Side-chain changes in a minibinder against a Yersinia phage protein

The target was a putative bacteriophage protein from Yersinia, possibly a single domain of it. Its site combined strand, helix and loop residues, offering both backbone groups and side chains to a partner.

Target sequence: MATLQHYKNFEISAQQYDPELQAEVIYHVDEDGRDWYALQKTFSEDTIKVGYNAQGFVCTVSEHVYAIAPTGLSIVEVNSLPAGFSLVFGAYEYLNGAVVMRIPSVDDLTAAAEERRRELMSNVSVEIATLDDIAQSGTGTEQELKRLTALKQYRIALMRLDINEQWPVLPA

Starting minibinder, 79 residues: MRLVLNIYKDDHSIAVPVNDVDEDEDGFIDVTIKDKSDEEPFSNLDISLRVPALRDGETDTGTARSPNGEYNYQLIRIA

Co-folded model of the target and the binder:
């Protein structure tokens, strides 16, 4: 019966030039001053290794402890991940011995909506610029000019959007 | 931004700093590691990565080719 290891709050303990690599190598200690490379040897090969940050958010998972740089993280063994797990920052937390899906806060939902608005506006901006050039050349078809108008109206609606209201629909 | 790059092959790994890297105009960062050592498994490393810029605490994982073989990496942003 393997004991599940849990080492907390790793930080960089040394940054030391390795002449063989011609590079700085980073060493880490946990909150009790124990060296990460030495602690790796205490992990089971059969467990999943999870790195979570000070907020409890899962930042990395691996079947192999040597695949993890523990900087700013706590490293813990778990026997399983929740069904459908995918490593998306902010989506999962370590809680009560398990990786669980995090319930988004109001602030998280607001930030995601603002990012979506920016992406949608960006997605149409290249086409608007191209259609605008066509219109200014005097060679635009009726269809091209109608699409330009519709896309400009769509982008303006996104810009003025209260993110809690009905989102405009991309013109066909 | 400040990153740590963990390079590993089989059960051997090293963590190296990646400092003062900036996101380019396309939203990517370039990371390079060169190692002249003849010490296996990291002898004669020549790794170049182009990855999407990370938010604080995000990680990227994948594989990297070097003249002496293929390696695995984990990149984490710490600032």
């Amino acid at each position: 019966m393997a004991t599940l290891q849990h080492y907390k709050n790793f930080e960089i303990s040394a940054q030391q030039y390795d002449p063989e690599l011609q590079a700085e190598v980073i060493y880490h200690v946990d909150e009790d001053g124990r060296d990460w490379y030495a602690l790796q040897k205490t992990f089971s090969e059969d467990t999943i290794k999870v790195g979570y940050n000070a907020q409890g958010f899962v930042c990395t998972v691996s079947e192999h402890v040597y695949a993890i740089a523990p900087t700013g993280l706590s490293i813990v063994e778990v026997n399983s991940l929740p069904a459908g797990f995918s490593l998306v920052f902010g989506a999962y937390e370590y809680l009560n011995g398990a990786v669980v899906m995090r319930i988004p806060s109001v602030d998280d939902l607001t930030a995601a909506a603002e990012e979506r608005r920016r992406e949608l506006m960006s997605n149409v901006s290249v086409e608007i610029a191209t259609l605008d050039d066509i219109a200014q050349s005097g060679t635009g078809t009726e269809q091209e000019l109608k699409r330009l108008t519709a896309l400009k109206q769509y982008r303006i609606a996104l810009m003025r959007l209260d993110i809690n209201e009905q989102w405009p629909v991309l013109p066909a | 931004m400040r990153l740590v790059l963990n390079i590993y092959k089989d059960d051997h790994s090293i963590a190296v700093p990646v400092n003062d890297v900036d996101e380019d105009e396309d939203g990517f960062i370039d990371v390079t590691i060169k190692d002249k050592s003849d010490e296996e498994p990291f002898s004669n490393l020549d790794i170049s990565l182009r990855v999407p810029a990370l938010r604080d605490g995000e990680t990227d994982t994948g594989t990297a080719r070097s003249p002496n073989g293929e390696y695995n990496y984990q990149l984490i942003r710490i600032a």

All structures and outcomes here were computed, and none was measured in an experiment.

At the start, the binder's second strand met the target through a backbone-to-backbone hydrogen bond between binder Ala15 and target Ile26. Binder Asn6, Tyr8 and Ser13 gathered around target Tyr66 and Ala67, while the sixth strand lay against the target loop from Ile68 to Thr71 and nearby Leu73. Each step changed the working design, meaning the best binder so far, and was judged against it.

Step 1 was Val16Phe, for which predicted binding was weaker than the working design's. Val16, in the second strand, had only grazed target Glu24 and Ile26. The variant could not be placed reliably on the target, so poor accommodation of the ring in this setting was only a guess. Valine stayed.

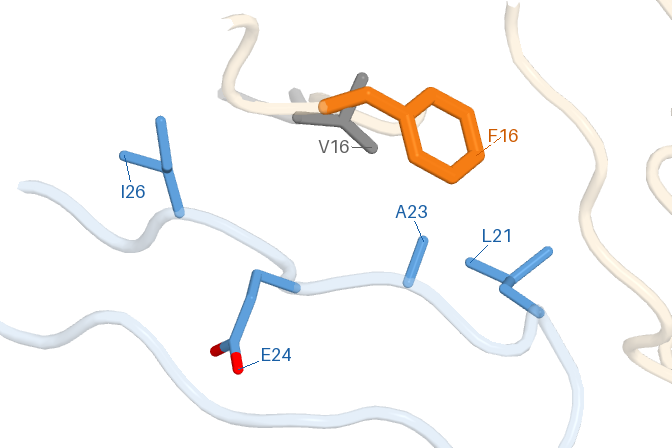
Val16Phe overlaid on the earlier pose, with the old side chain gray, the new one orange, and target Leu21, Ala23, Glu24 and Ile26 blue. Only one of the repeated predictions is pictured each time, with dashes for its possible hydrogen bonds; the text goes by what most predictions agree on, which may be fewer bonds.

In step 2, modelled binding by the Asn6Lys variant trailed far behind that of the working design. Asn6, in the first strand, had hydrogen-bonded to the backbone of target Tyr66 and Ala67 and rested against Ala69. No dependable pose emerged for lysine, whose long, charged side chain probably could not reproduce the short amide's bonds. The change was dropped.

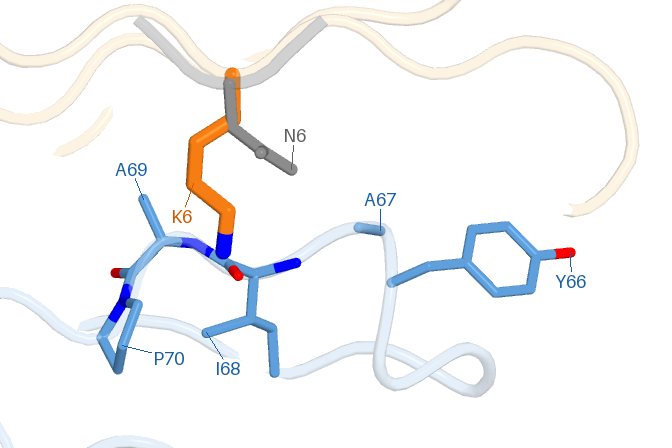
Asn6Lys overlaid on the earlier pose, beside target Tyr66 through Pro70.

Following Tyr8Val in step 3, the binder was predicted to hold the target about as tightly as before. Valine touched target Tyr66 and Ala67 from the first strand just as tyrosine had, suggesting that this contact did not require a ring. With no clear gain, Tyr8 remained.

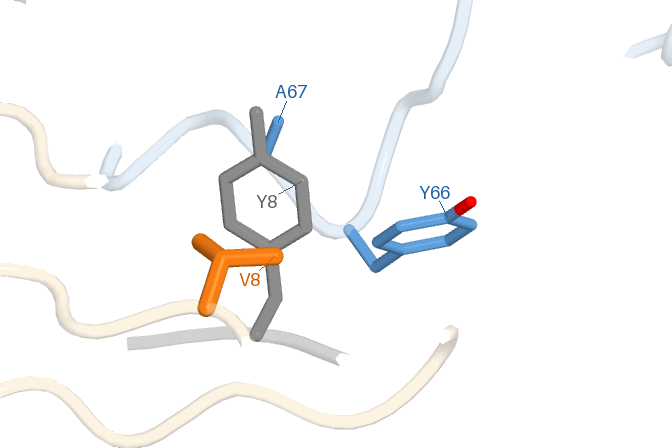
Tyr8Val beside target Tyr66 and Ala67.

For Ala15Ser, step 4, expected binding was far weaker than the working design's. Ala15 had used its backbone to bond with target Ile26 and Tyr37. The variant gave no trustworthy pose, but a hydroxyl might have been costly to bury where the two strands met. Alanine was kept.

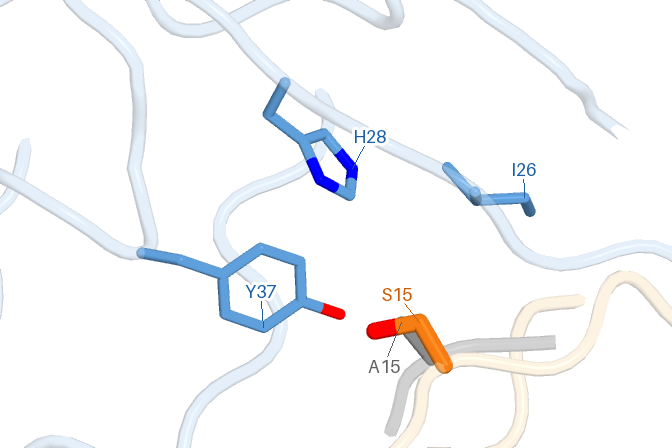
Ala15Ser overlaid on the earlier pose, near target Ile26, His28 and Tyr37.

In step 5, computed binding by the Ile76Val variant fell far short of the working design's. Ile76, in the sixth strand, had leaned on target Leu73, and the shorter variant could not be positioned with confidence. That contact had also vanished in step 3 without penalty, so it did not explain so large a drop. The change was discarded.

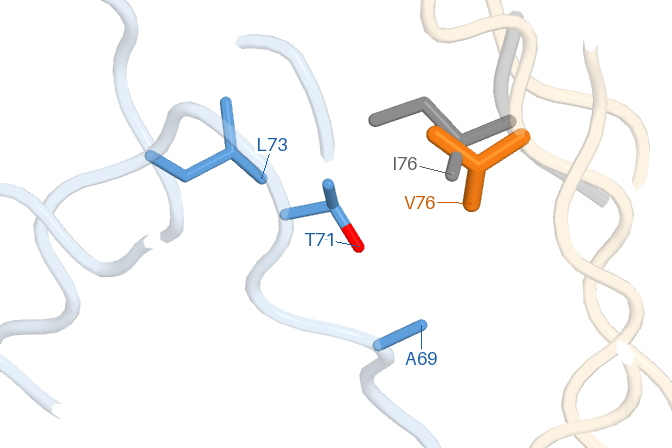
Ile76Val overlaid on the earlier pose, near target Ala69, Thr71 and Leu73.

Following Asn6Tyr and Tyr8Met together in step 6, the binder was predicted to bind less tightly. Tyr6 traded asparagine's bonds to the target backbone for hydrogen bonds to target His28 and Thr71, and lay against His28, Ala69 and Pro70. Met8 touched target Ala67 but no longer Tyr66, and binder Thr59 lost its bond to target Cys59. The new contacts apparently did not repay the losses, though neither change could be blamed alone. Both were set aside.

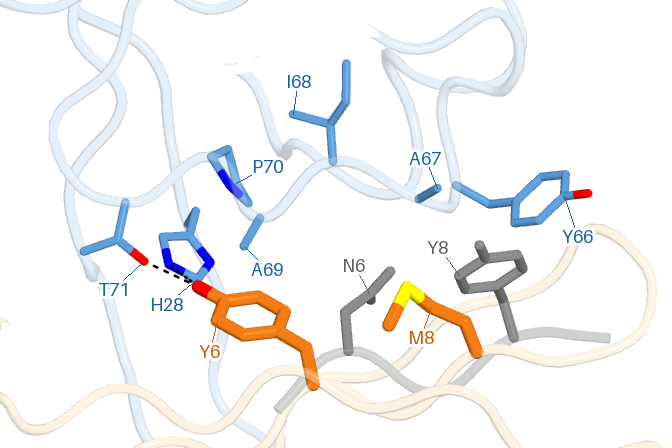
Asn6Tyr and Tyr8Met with target His28 and Tyr66 through Thr71.

Step 7 was Tyr8Ile, for which expected binding was weaker than the working design's. No reliable pose showed what became of the contacts with target Tyr66 and Ala67. Since the similarly branched valine had been tolerated, neither branching nor loss of the ring accounted for the result. Tyr8 again stayed.

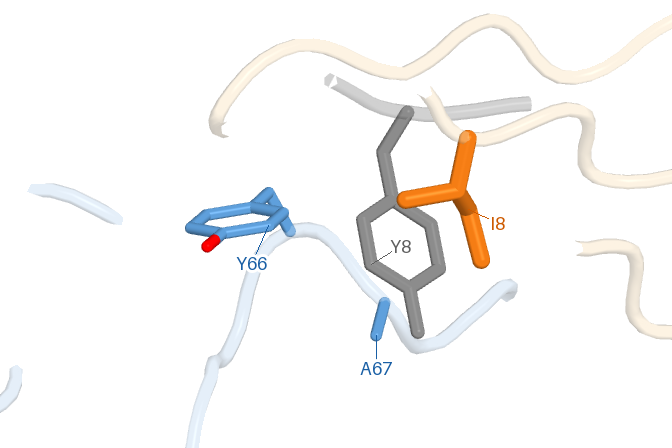
Tyr8Ile beside target Tyr66 and Ala67.

In step 8, predicted binding by the Ser13Leu variant lagged far behind the working design's. Ser13, in the second strand, had nestled against target Tyr66 and hydrogen-bonded to its backbone. Leucine, being bulkier and nonpolar, may have crowded this spot, although there was no secure pose to confirm it. Serine was retained.

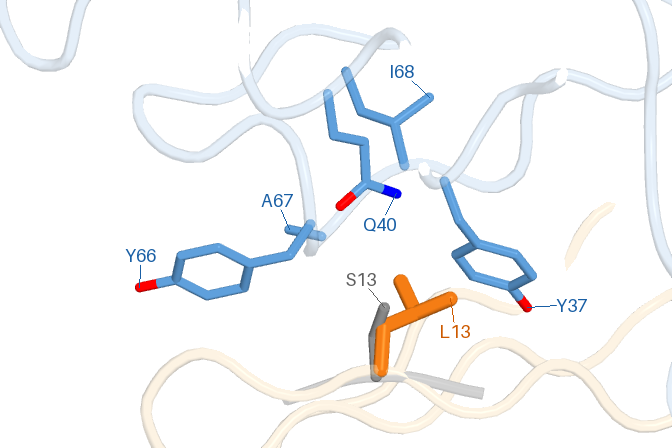
Ser13Leu overlaid on the earlier pose, among target Tyr37, Gln40 and Tyr66 through Ile68.

Following Pro17Leu in step 9, the binder was predicted to bind far more tightly. Pro17, in the second strand, had rested against target Gln15, Glu24 and Ile26, whereas Leu17 formed a backbone-to-backbone hydrogen bond with Glu24. Proline lacks a backbone NH, so replacing it plausibly let the strands pair further. Binder Ala15 also settled against target Ile26, and binder Val16 against target Ala23 and Glu24, although binder Ser13 lost its hydrogen bond and Ile76 its contact. This variant became the working design.

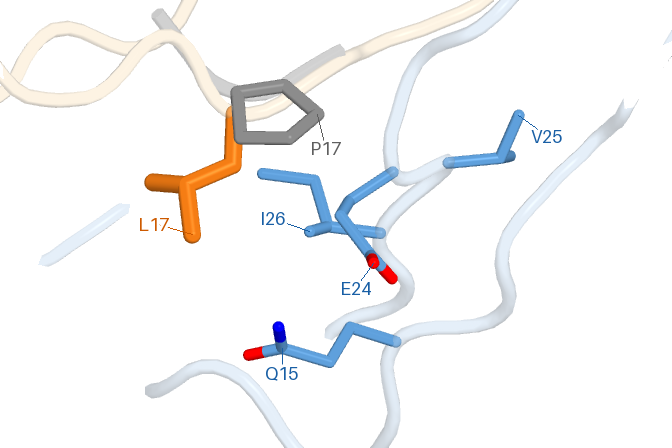
Pro17Leu with target Gln15, Glu24, Val25 and Ile26.

For Asp35Phe, step 10, expected binding was on par with the working design's. Asp35, in the third strand, had touched target Leu21 and sat near the like charge of target Glu20. Phenylalanine removed that charge, kept the Leu21 contact and reached target Val25. The contacts did not explain why this brought no gain, and the change was not adopted.

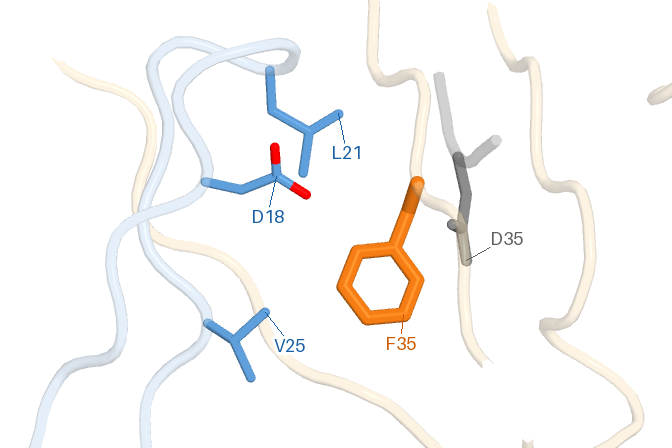
Asp35Phe, with the old binder overlaid on the new pose, near target Asp18, Leu21 and Val25.

In step 11, modelled binding by the Ile76Arg variant surpassed that of the working design. Ile76 by then had no consistent contact with the target. Arginine lay against target Leu73 and hydrogen-bonded to the backbone of Ala69 and Thr71, its long chain and donor-rich tip apparently suiting the loop's carbonyls. Binder Gln74 gained a bond to the backbone of target Ala67, while a few packing contacts elsewhere lapsed. Arg76 was carried forward with Leu17.

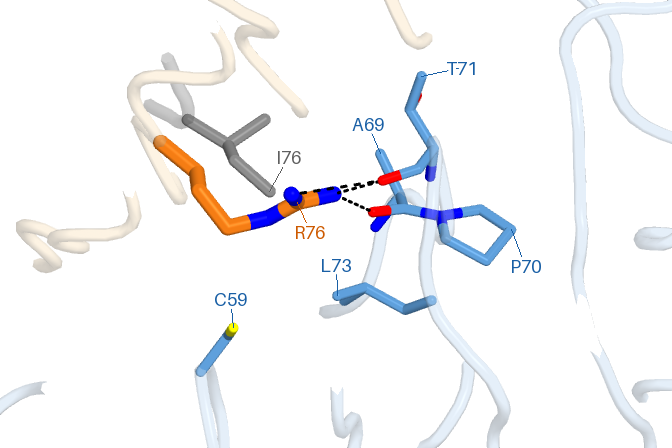
Ile76Arg with target Cys59, Ala69, Pro70, Thr71 and Leu73.

Following Val16Ile in step 12, the binder was expected to bind about as tightly as the working design. Val16 had been touching target Ala23, Glu24 and Val25, and isoleucine touched Leu21 instead. This looked like an even exchange of packing, and valine remained.

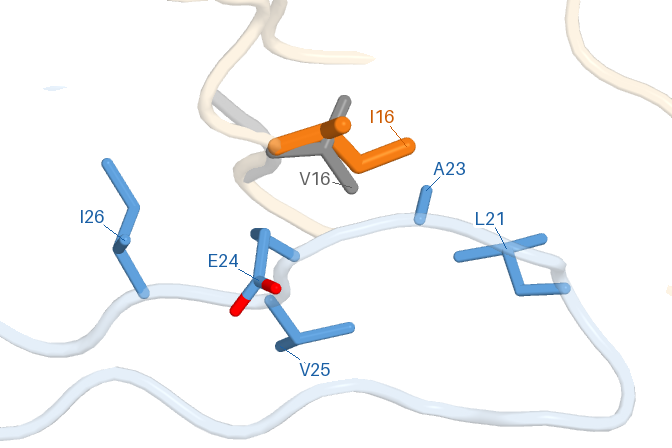
Val16Ile beside target Leu21 and Ala23 through Ile26.

Step 13 was Asn6Arg, for which predicted binding was far weaker than the working design's. Arginine bonded to target Tyr37 and the backbone of Ile68 and lay along Ala67 to Ala69. However, asparagine's bonds to Tyr66 and Ala67 were gone, as was the bond from binder Gln74 to Ala67. Hydrogen bonds here were apparently not interchangeable, and Asn6 stayed.

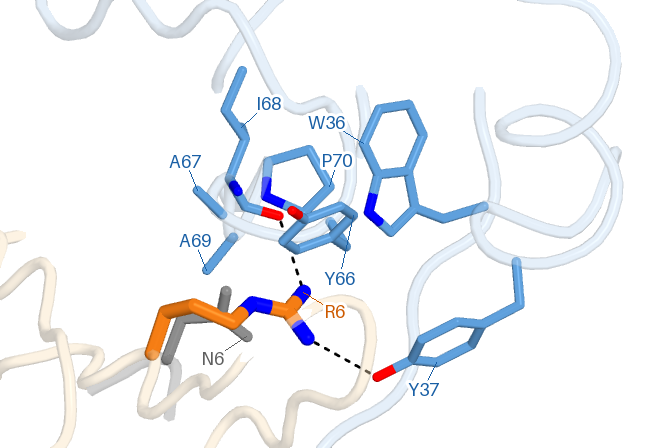
Asn6Arg with target Trp36, Tyr37 and Tyr66 through Pro70.

In step 14, computed binding by the Asn6Leu variant fell far below the working design's. Leucine fitted against target Ala67, Ile68 and Ala69, but its side chain could form no hydrogen bonds. Because it is close to asparagine in size, this pointed to the amide's bonds as the important feature. The change was rejected.

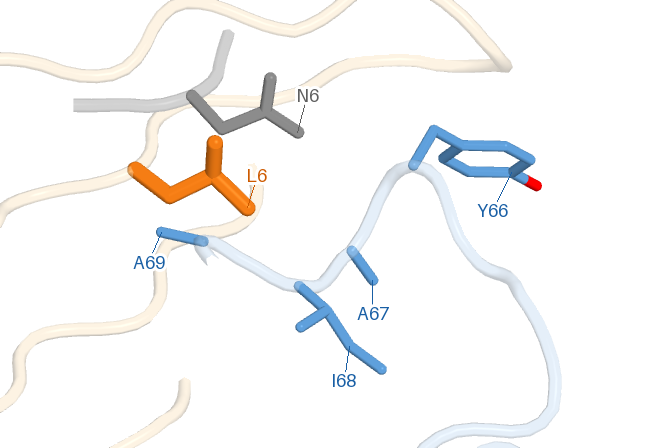
Asn6Leu beside target Tyr66 through Ala69.

Following Val16Phe and Asp35Tyr together in step 15, the binder was predicted to bind more tightly. Both rings rested on target Val25, while position 16 gave up target Ala23 and Glu24, and position 35 left Leu21 and shed its charge near Glu20. Shared cover of a hydrophobic side chain may have helped, but neither change could take the credit alone. Val16Phe had fared worse in step 1, so its effect probably depended on its company, perhaps Leu17 or Tyr35. Both changes were kept.

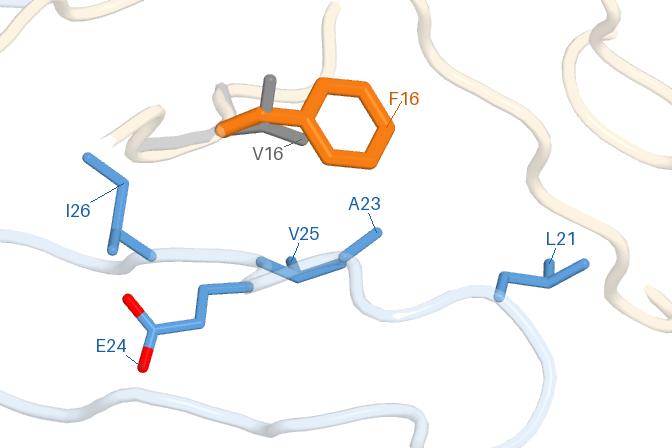
Val16Phe beside target Leu21 and Ala23 through Ile26.

The best design overall carried Val16Phe, Pro17Leu, Asp35Tyr and Ile76Arg. Its predicted binding was far stronger than the start's, and its interface was modelled with confidence.

Final sequence: MRLVLNIYKDDHSIAFLVNDVDEDEDGFIDVTIKYKSDEEPFSNLDISLRVPALRDGETDTGTARSPNGEYNYQLRRIA

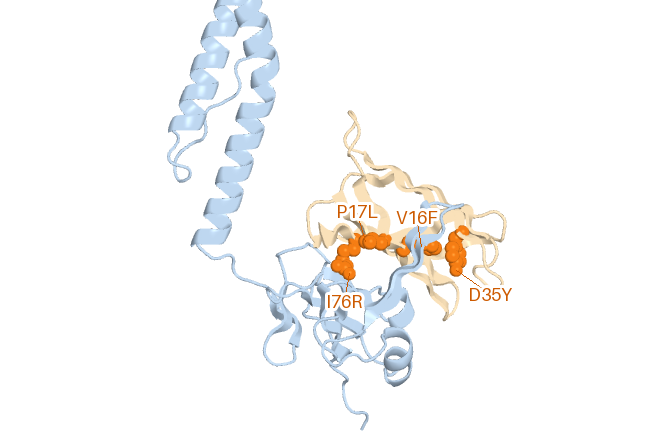
The whole final complex, with the target pale blue, the binder pale orange and side chains that differ from the start as orange spheres.

Taken together, the predictions favored a binder that hydrogen-bonded to this target's backbone. Along target Glu24 to Ile26, that meant strand pairing through a small alanine at binder position 15 and a residue with a free backbone NH, here leucine, at 17. Along target Tyr66 to Thr71, it meant asparagine at binder position 6, a compact serine at 13 and the long reach of arginine at 76. Aromatic rings at 16 and 35 were favored as a pair over target Val25, and position 8 accepted tyrosine or valine. The predictions argued against proline at 17, serine at 15, leucine at 13, isoleucine at 8, valine at 76 and every tested replacement of Asn6.